The target is a bacterial DUF4286 domain-containing protein.

Target sequence: MNLYEIWVDLAPGAKDRELISAIQNWLDHHVQNQTIETYRISRRKFGFGFAPLGEFHITIETSDLAQLDAAFSLTATRTGDVEHLHREVYSRVTNYHAALYRDFPDPQDMR

Starting binder, a nanobody numbered sequentially along its chain: QVQLQESGGGLVQAGGSLRLSCAASGNILALIFLGWYRQAPGKEREFVAAIDFFGFTKYADSVKGRFTISRDNAKNTVYLQMNSLKPEDTAVYYCASGDREYWGQGTQVTVSS

Backbone model:
Amino acid sequence: MNLYEIWVDLAPGAKDRELISAIQNWLDHHVQNQTIETYRISRRKFGFGFAPLGEFHITIETSDLAQLDAAFSLTATRTGDVEHLHREVYSRVTNYHAALYRDFPDPQDMR
Amino acid sequence: QVQLQESGGGLVQAGGSLRLSCAASGNILALIFLGWYRQAPGKEREFVAAIDFFGFTKYADSVKGRFTISRDNAKNTVYLQMNSLKPEDTAVYYCASGDREYWGQGTQVTVSS
Repeated sequence: MNLYEIWVDLAPGAKDRELISAIQNWLDHHVQNQTIETYRISRRKFGFGFAPLGEFHITIETSDLAQLDAAFSLTATRTGDVEHLHREVYSRVTNYHAALYRDFPDPQDMR
Repeated sequence: QVQLQESGGGLVQAGGSLRLSCAASGNILALIFLGWYRQAPGKEREFVAAIDFFGFTKYADSVKGRFTISRDNAKNTVYLQMNSLKPEDTAVYYCASGDREYWGQGTQVTVSS
């Protein structure tokens, strides 16, 4: 499983429920097109340390690299609809951080 | 594999503008996060700007408000619009993948006073 991990804060003046609806609209579109397996949205309940962890955490799961490539291709070829869905999210967030994780140990190494 | 090709460098007077391009091809994983780095003579390579495939951006403090990174996903091309250029922006500019495993050849930017 590939895990696209995103952390963001709510932008000044943005509303949390509107941000969540925008993320759901965006990622439900990808689920419907089978370009991602699923996603999860969570909100920080308690933190520790000095790391700039965002208040909202989004995990996007893809089964393999081919599915992730399909997500990128969908974004590249559907500029009108997908661009609007993206804009509704990124206009409401700040402090964006992201990384791509994979399952570990690797499936090949578990033999 | 991944190939990154920069273009658009050159000589410009202080206060001027340049637009760099990075044409990318190959494995999608290496293209998810793309960025610009620069290296002046005798200095270490430093981060300039980065963008993910969704369009979220980050900038070094030294270039905020003057430089804009963007991407065209249909063309697999990332751009760096550099405005209000200063002599200290003189460097070789490199396009790189987010894991910094893949680099372009670099393009020279020279800002004269």

Nothing here is measured in a lab: every structure and every outcome is a computed prediction.

## Round 1: Position 54

What's the likely effect of F54W, in the binder's CDR2? Likely a gain in binding. The phenylalanine packs against target Y4, W26 and H86. Tryptophan keeps the first two and trades H86 for H30, I60 and A71. Its larger ring probably fills more of the space between the target's helices and strands. This design becomes the incumbent, the best so far.

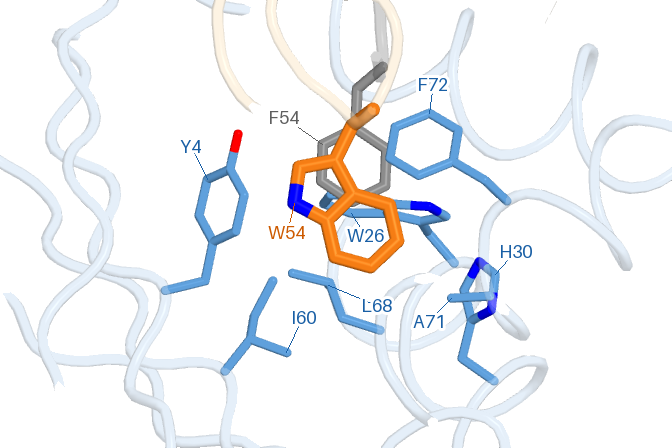
F54W with target Y4, W26, H30, I60 and A71, showing the old side chain in gray, the new one in orange and target residues in blue. Each close-up shows one of several predicted models, with close polar atoms joined by dashes; the text counts only contacts that most of the models share.

## Round 2: Positions 58 and 100

Should we expect K58L/R100G to boost binding? No, expect little change. In CDR2, K58 only brushes target Y96 and H97, and leucine brushes just Y96. Position 100, in CDR3, makes no lasting contact as either residue. The binder's framework R71 picks up target F72, to no evident benefit. The incumbent stays.

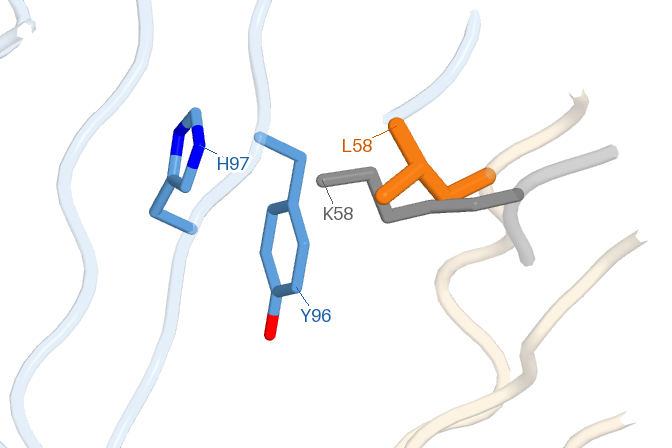
K58L beside target Y96 and H97.

## Round 3: Positions 52, 53 and 56

Is D52W/F53M/F56V expected to enhance or reduce affinity? It is expected to reduce it sharply. In the incumbent's CDR2, D52 hydrogen-bonds to target Y4 and Y96, F53 rests on Y4, L68 and F72, and F56 lies against W26, H86, V89, Y90 and Y96. The variant has no reliable modelled pose, and this round cannot divide the blame among its replacements. We keep the incumbent.

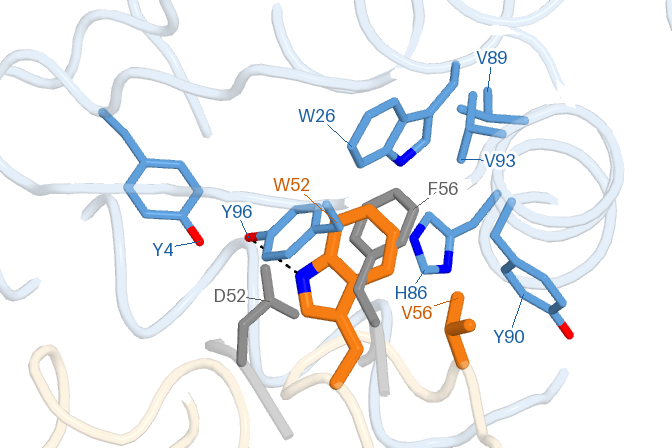
F56V and D52W among target Y4, W26, H86, Y90 and Y96.

## Round 4: Position 56

After F56V alone, is the binder predicted to attach better? No, far less well, and no convincing complex emerges. The binder's F56 spans a largely aromatic patch of the target, including W26, Y90 and Y96. Valine is also hydrophobic, but is probably too short to cover it. This replacement could account for the previous round's loss by itself, and it is dropped.

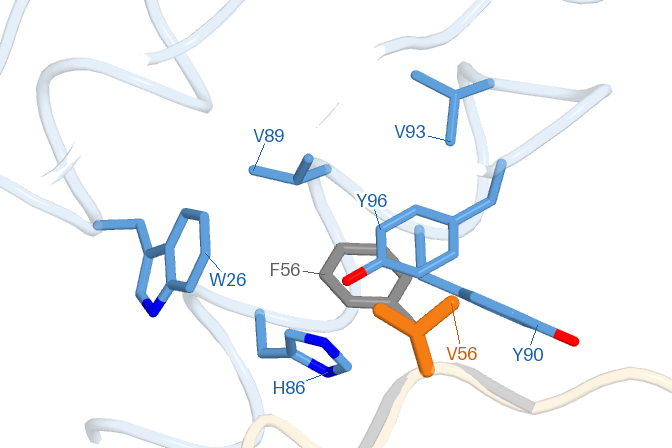
F56V laid onto the earlier design's pose, with target W26, H86, V89, Y90, V93 and Y96.

## Round 5: Position 58

Which way does K58L alone shift predicted affinity? Neither way, to speak of. Lysine grazes target Y96 and H97, while leucine packs against Y96. Exchanging a charge for a little hydrophobic contact seems to count for little in this design, so the incumbent stands.

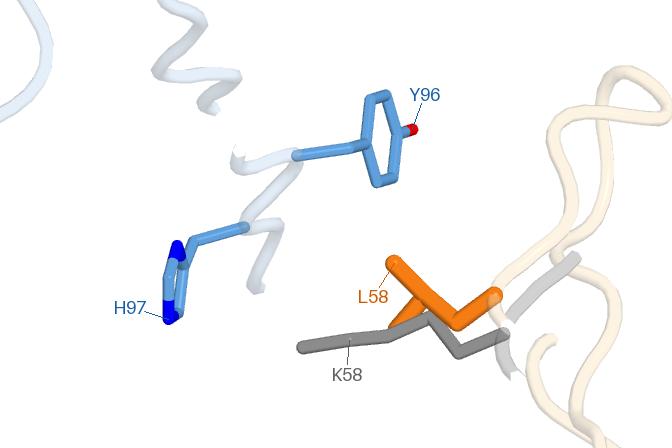
K58L next to target Y96 and H97.

## Round 6: Position 55

What's the likely effect of G55L? Likely no real change in binding. Glycine and leucine alike make only glancing contact with target H86. The binder's CDR2 apparently has room for a side chain here, but the leucine finds little to rest on. It is not carried forward.

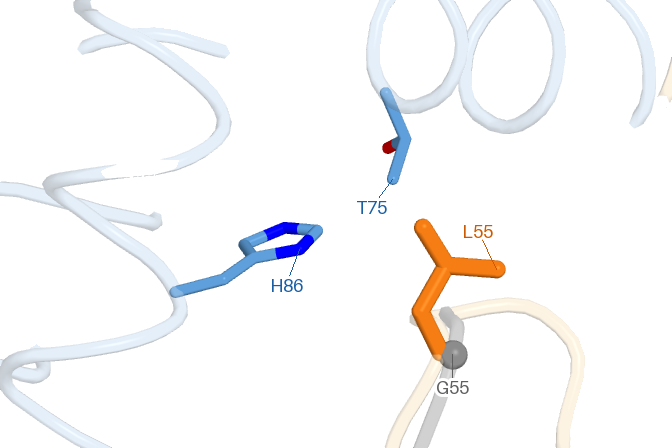
G55L near target T75 and H86.

## Round 7: Position 52

Should we expect D52P to boost binding? No, expect a steep decline. The binder's aspartate hydrogen-bonds to target Y4 and Y96 and also packs against Y96. Proline's side chain cannot form those bonds, and its ring constrains the backbone. Either could explain why the variant has no dependable pose. D52 stays.

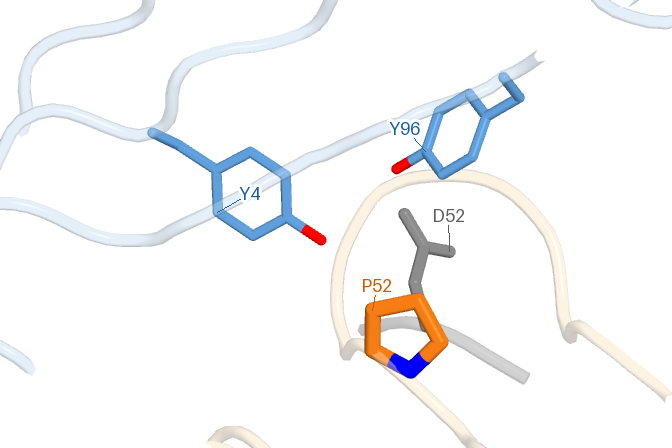
D52P with target Y4 and Y96.

## Round 8: Position 54

Is W54M expected to enhance or reduce affinity? It is expected to reduce it greatly, leaving no trustworthy pose. The binder's W54 sits among target Y4, W26, H30, I60 and A71. Methionine is slim and flexible, so this pocket seems to need a broad, rigid ring as well as hydrophobicity. The incumbent holds.

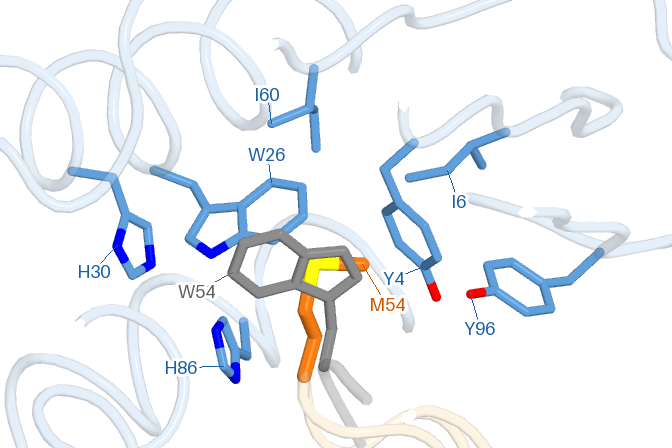
W54M amid target Y4, W26, H30, I60 and H86.

## Round 9: Positions 28, 32 and 54

After I28S/I32A/W54F, is the binder predicted to attach better? No, much less well. In CDR1, I28 rests on target L65 and D69, and I32 on target Y4. Both shrink here, while position 54 reverts to its smaller ring, and the variant cannot be placed with confidence. The starting design does dock with F54, so the combined loss of hydrophobic bulk is a plausible cause. None of these replacements is kept.

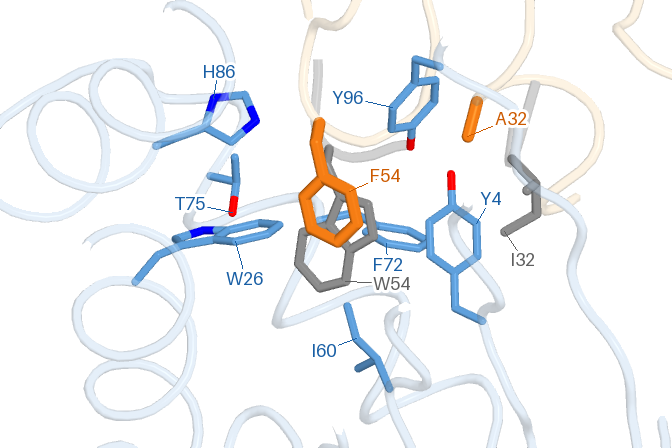
W54F and I32A with target Y4, W26, I60, F72 and H86.

## Round 10: Position 52

Which way does D52Y shift predicted affinity? Steeply downward, with no credible pose. Tyrosine can hydrogen-bond, but its hydroxyl lies much farther from the backbone than aspartate's carboxylate. Together with the proline result, this suggests that target Y4 and Y96 favor a short acceptor in just this spot. The incumbent is unchanged.

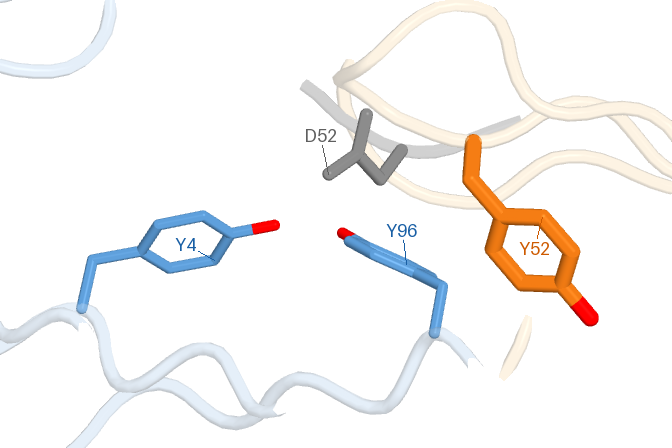
D52Y beside target Y4 and Y96.

## Round 11: Positions 28, 53 and 57

What's the likely effect of I28L/F53M/T57M? Likely a gain in binding. Binder position 28 keeps target D69 and swaps L65 for F72. Position 53 gives up target Y4 and L68 but retains F72. The binder's I32 also reaches F72, as its framework N73 lets go. At position 57, methionine packs against target Y90, which threonine only skims.

Flexible hydrophobic side chains may fit well around these two helical aromatics, though no replacement can be credited separately. All three enter the new incumbent.

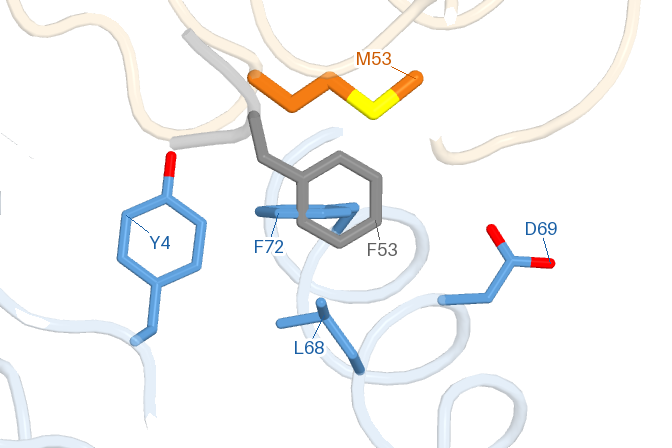
F53M with target Y4, L68, D69 and F72.

## Round 12: Position 33

Should we expect F33I, in CDR1, to boost binding? Yes, a boost is likely. The local contacts don't explain it: phenylalanine packs on target Y96, whereas isoleucine only brushes Y4, Y96 and A98.

Elsewhere, binder L28 gains target L68, and binder F56 reaches the strand residues I6 and V8. The binder's W54 loses H30, L68 and a backbone hydrogen bond to H86. Perhaps the smaller side chain lets the loops settle into a better overall fit. This design takes over as the incumbent.

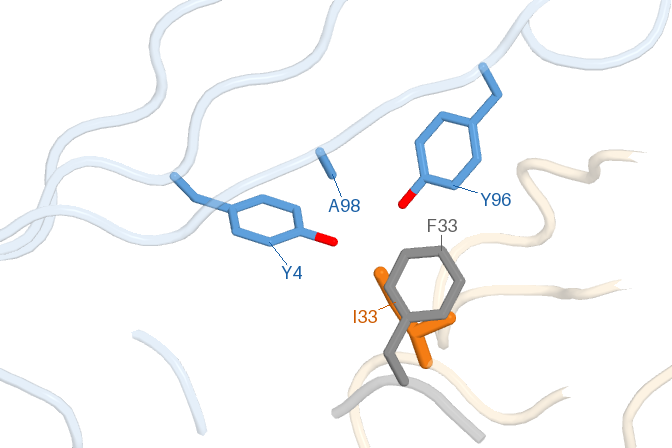
F33I near target Y4, Y96 and A98.

## Round 13: Positions 54 and 57

Is W54F/M57T expected to enhance or reduce affinity? It is expected to reduce it severely, and no reliable pose remains. The binder's W54 now touches target Y4, W26, I60, A71, F72, T75 and H86, while its M57 leans on Y90. Both revert to shorter starting residues, which probably reach less of that surface. Round 1 suggests the tryptophan matters, but the share of M57 is unknown. The incumbent keeps both.

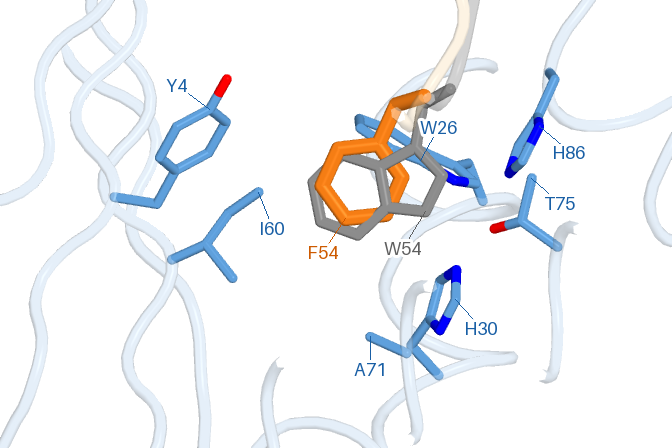
W54F among target Y4, W26, I60, A71, T75 and H86.

## Round 14: Positions 55 and 58

After G55L/K58L, is the binder predicted to attach better? Yes, it is. G55 only grazes target Y90, but leucine packs against it. K58 skims target N95, Y96 and H97, while leucine settles onto N95 and H97.

Each replacement is neutral alone on an earlier incumbent. They may need each other, or the intervening changes may have brought useful surface within reach. The pair joins the incumbent.

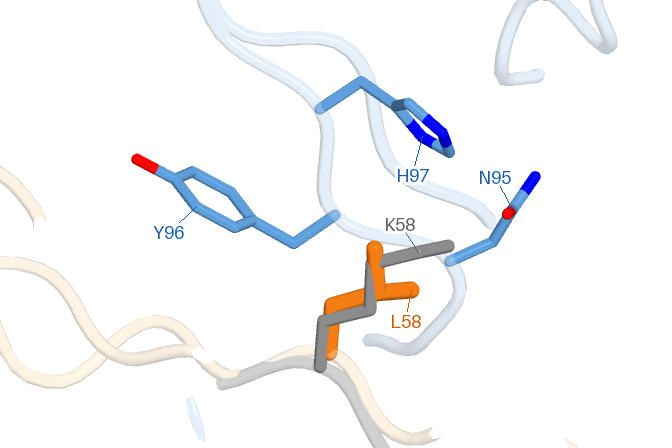
K58L with target N95, Y96 and H97.

## Round 15: Positions 29, 33 and 53

Which way does L29I/I33L/M53Q shift predicted affinity? Far downward. The replaced residues' own contacts change little: binder position 29 still packs on target L65, 53 still packs on F72, and 33 still touches only lightly, now just Y96. However, binder L28 loses target L68 and F72, and binder F56 loses V8 while gaining Y90.

A polar glutamine may suit F72 poorly, and altered branching may shift CDR1, but these effects cannot be separated. The incumbent stays.

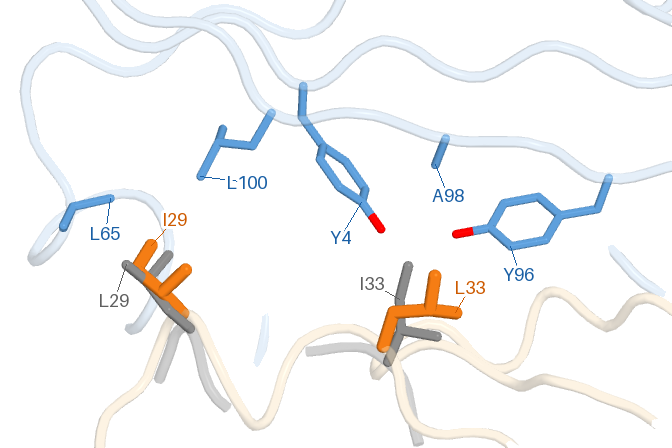
L29I and I33L with target Y4, L65, Y96, A98 and L100.

## Round 16: Positions 29, 32 and 52

What's the likely effect of L29Y/I32L/D52M? Likely a large loss in binding, with no convincing pose. In the incumbent, L29 rests on target L65, and I32 on Y4 and F72. Methionine cannot reproduce D52's hydrogen bonds to target Y4 and Y96, making it a natural suspect given rounds 7 and 10, though the CDR1 replacements may contribute. The variant is set aside.

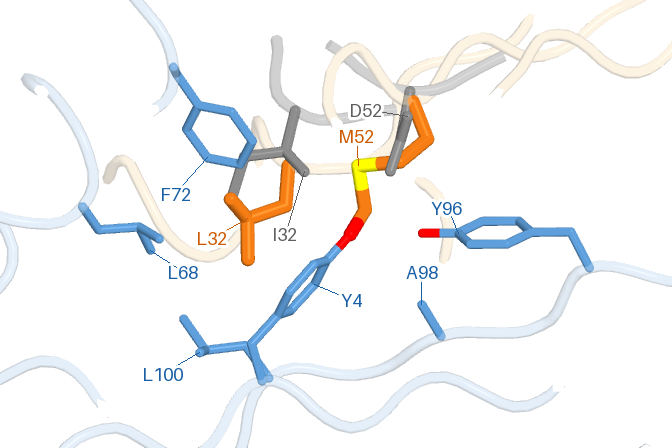
I32L and D52M with target Y4, L68, F72 and Y96.

## What the predictions favor

The best design overall comes from round 14 and carries I28L/F33I/F53M/F54W/G55L/T57M/K58L. It is predicted to bind far better than the starting nanobody, with a confidently modelled interface.

Final sequence: QVQLQESGGGLVQAGGSLRLSCAASGNLLALIILGWYRQAPGKEREFVAAIDMWLFMLYADSVKGRFTISRDNAKNTVYLQMNSLKPEDTAVYYCASGDREYWGQGTQVTVSS

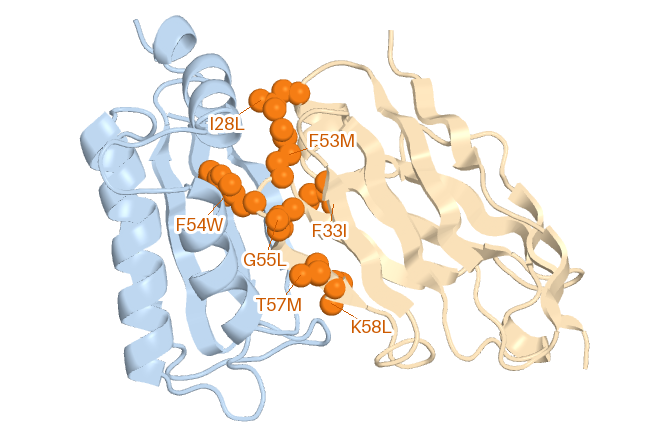
The final complex, with the target in pale blue, the binder in pale orange and side chains that differ from the start as orange spheres.

The predictions favor a mostly hydrophobic binder surface centered on CDR2. Position 54 does best with tryptophan, set among target Y4, W26, I60, A71, F72 and H86. Position 56 favors phenylalanine over valine, covering target I6, V8, W26, V89, V93 and Y96. Beside these rings, D52 supplies a short polar side chain that hydrogen-bonds to target Y4 and Y96.

Around that core, the best design uses medium-sized hydrophobic residues. Binder L28, I32 and M53 gather around target F72, and L29 meets L65. Binder L55 and M57 cover target Y90, while L58 lies on N95 and H97. These are mostly supported as combinations, so their individual worth is less certain. At position 33, isoleucine is favored over phenylalanine despite making little contact.

The changes to avoid, on these predictions, are shrinking the rings at 54 or 56 and replacing D52, which fares badly in every variant tried. Trimming the CDR1 side chains at 28 and 32 or making position 53 polar also looks risky, although each is seen only alongside other replacements.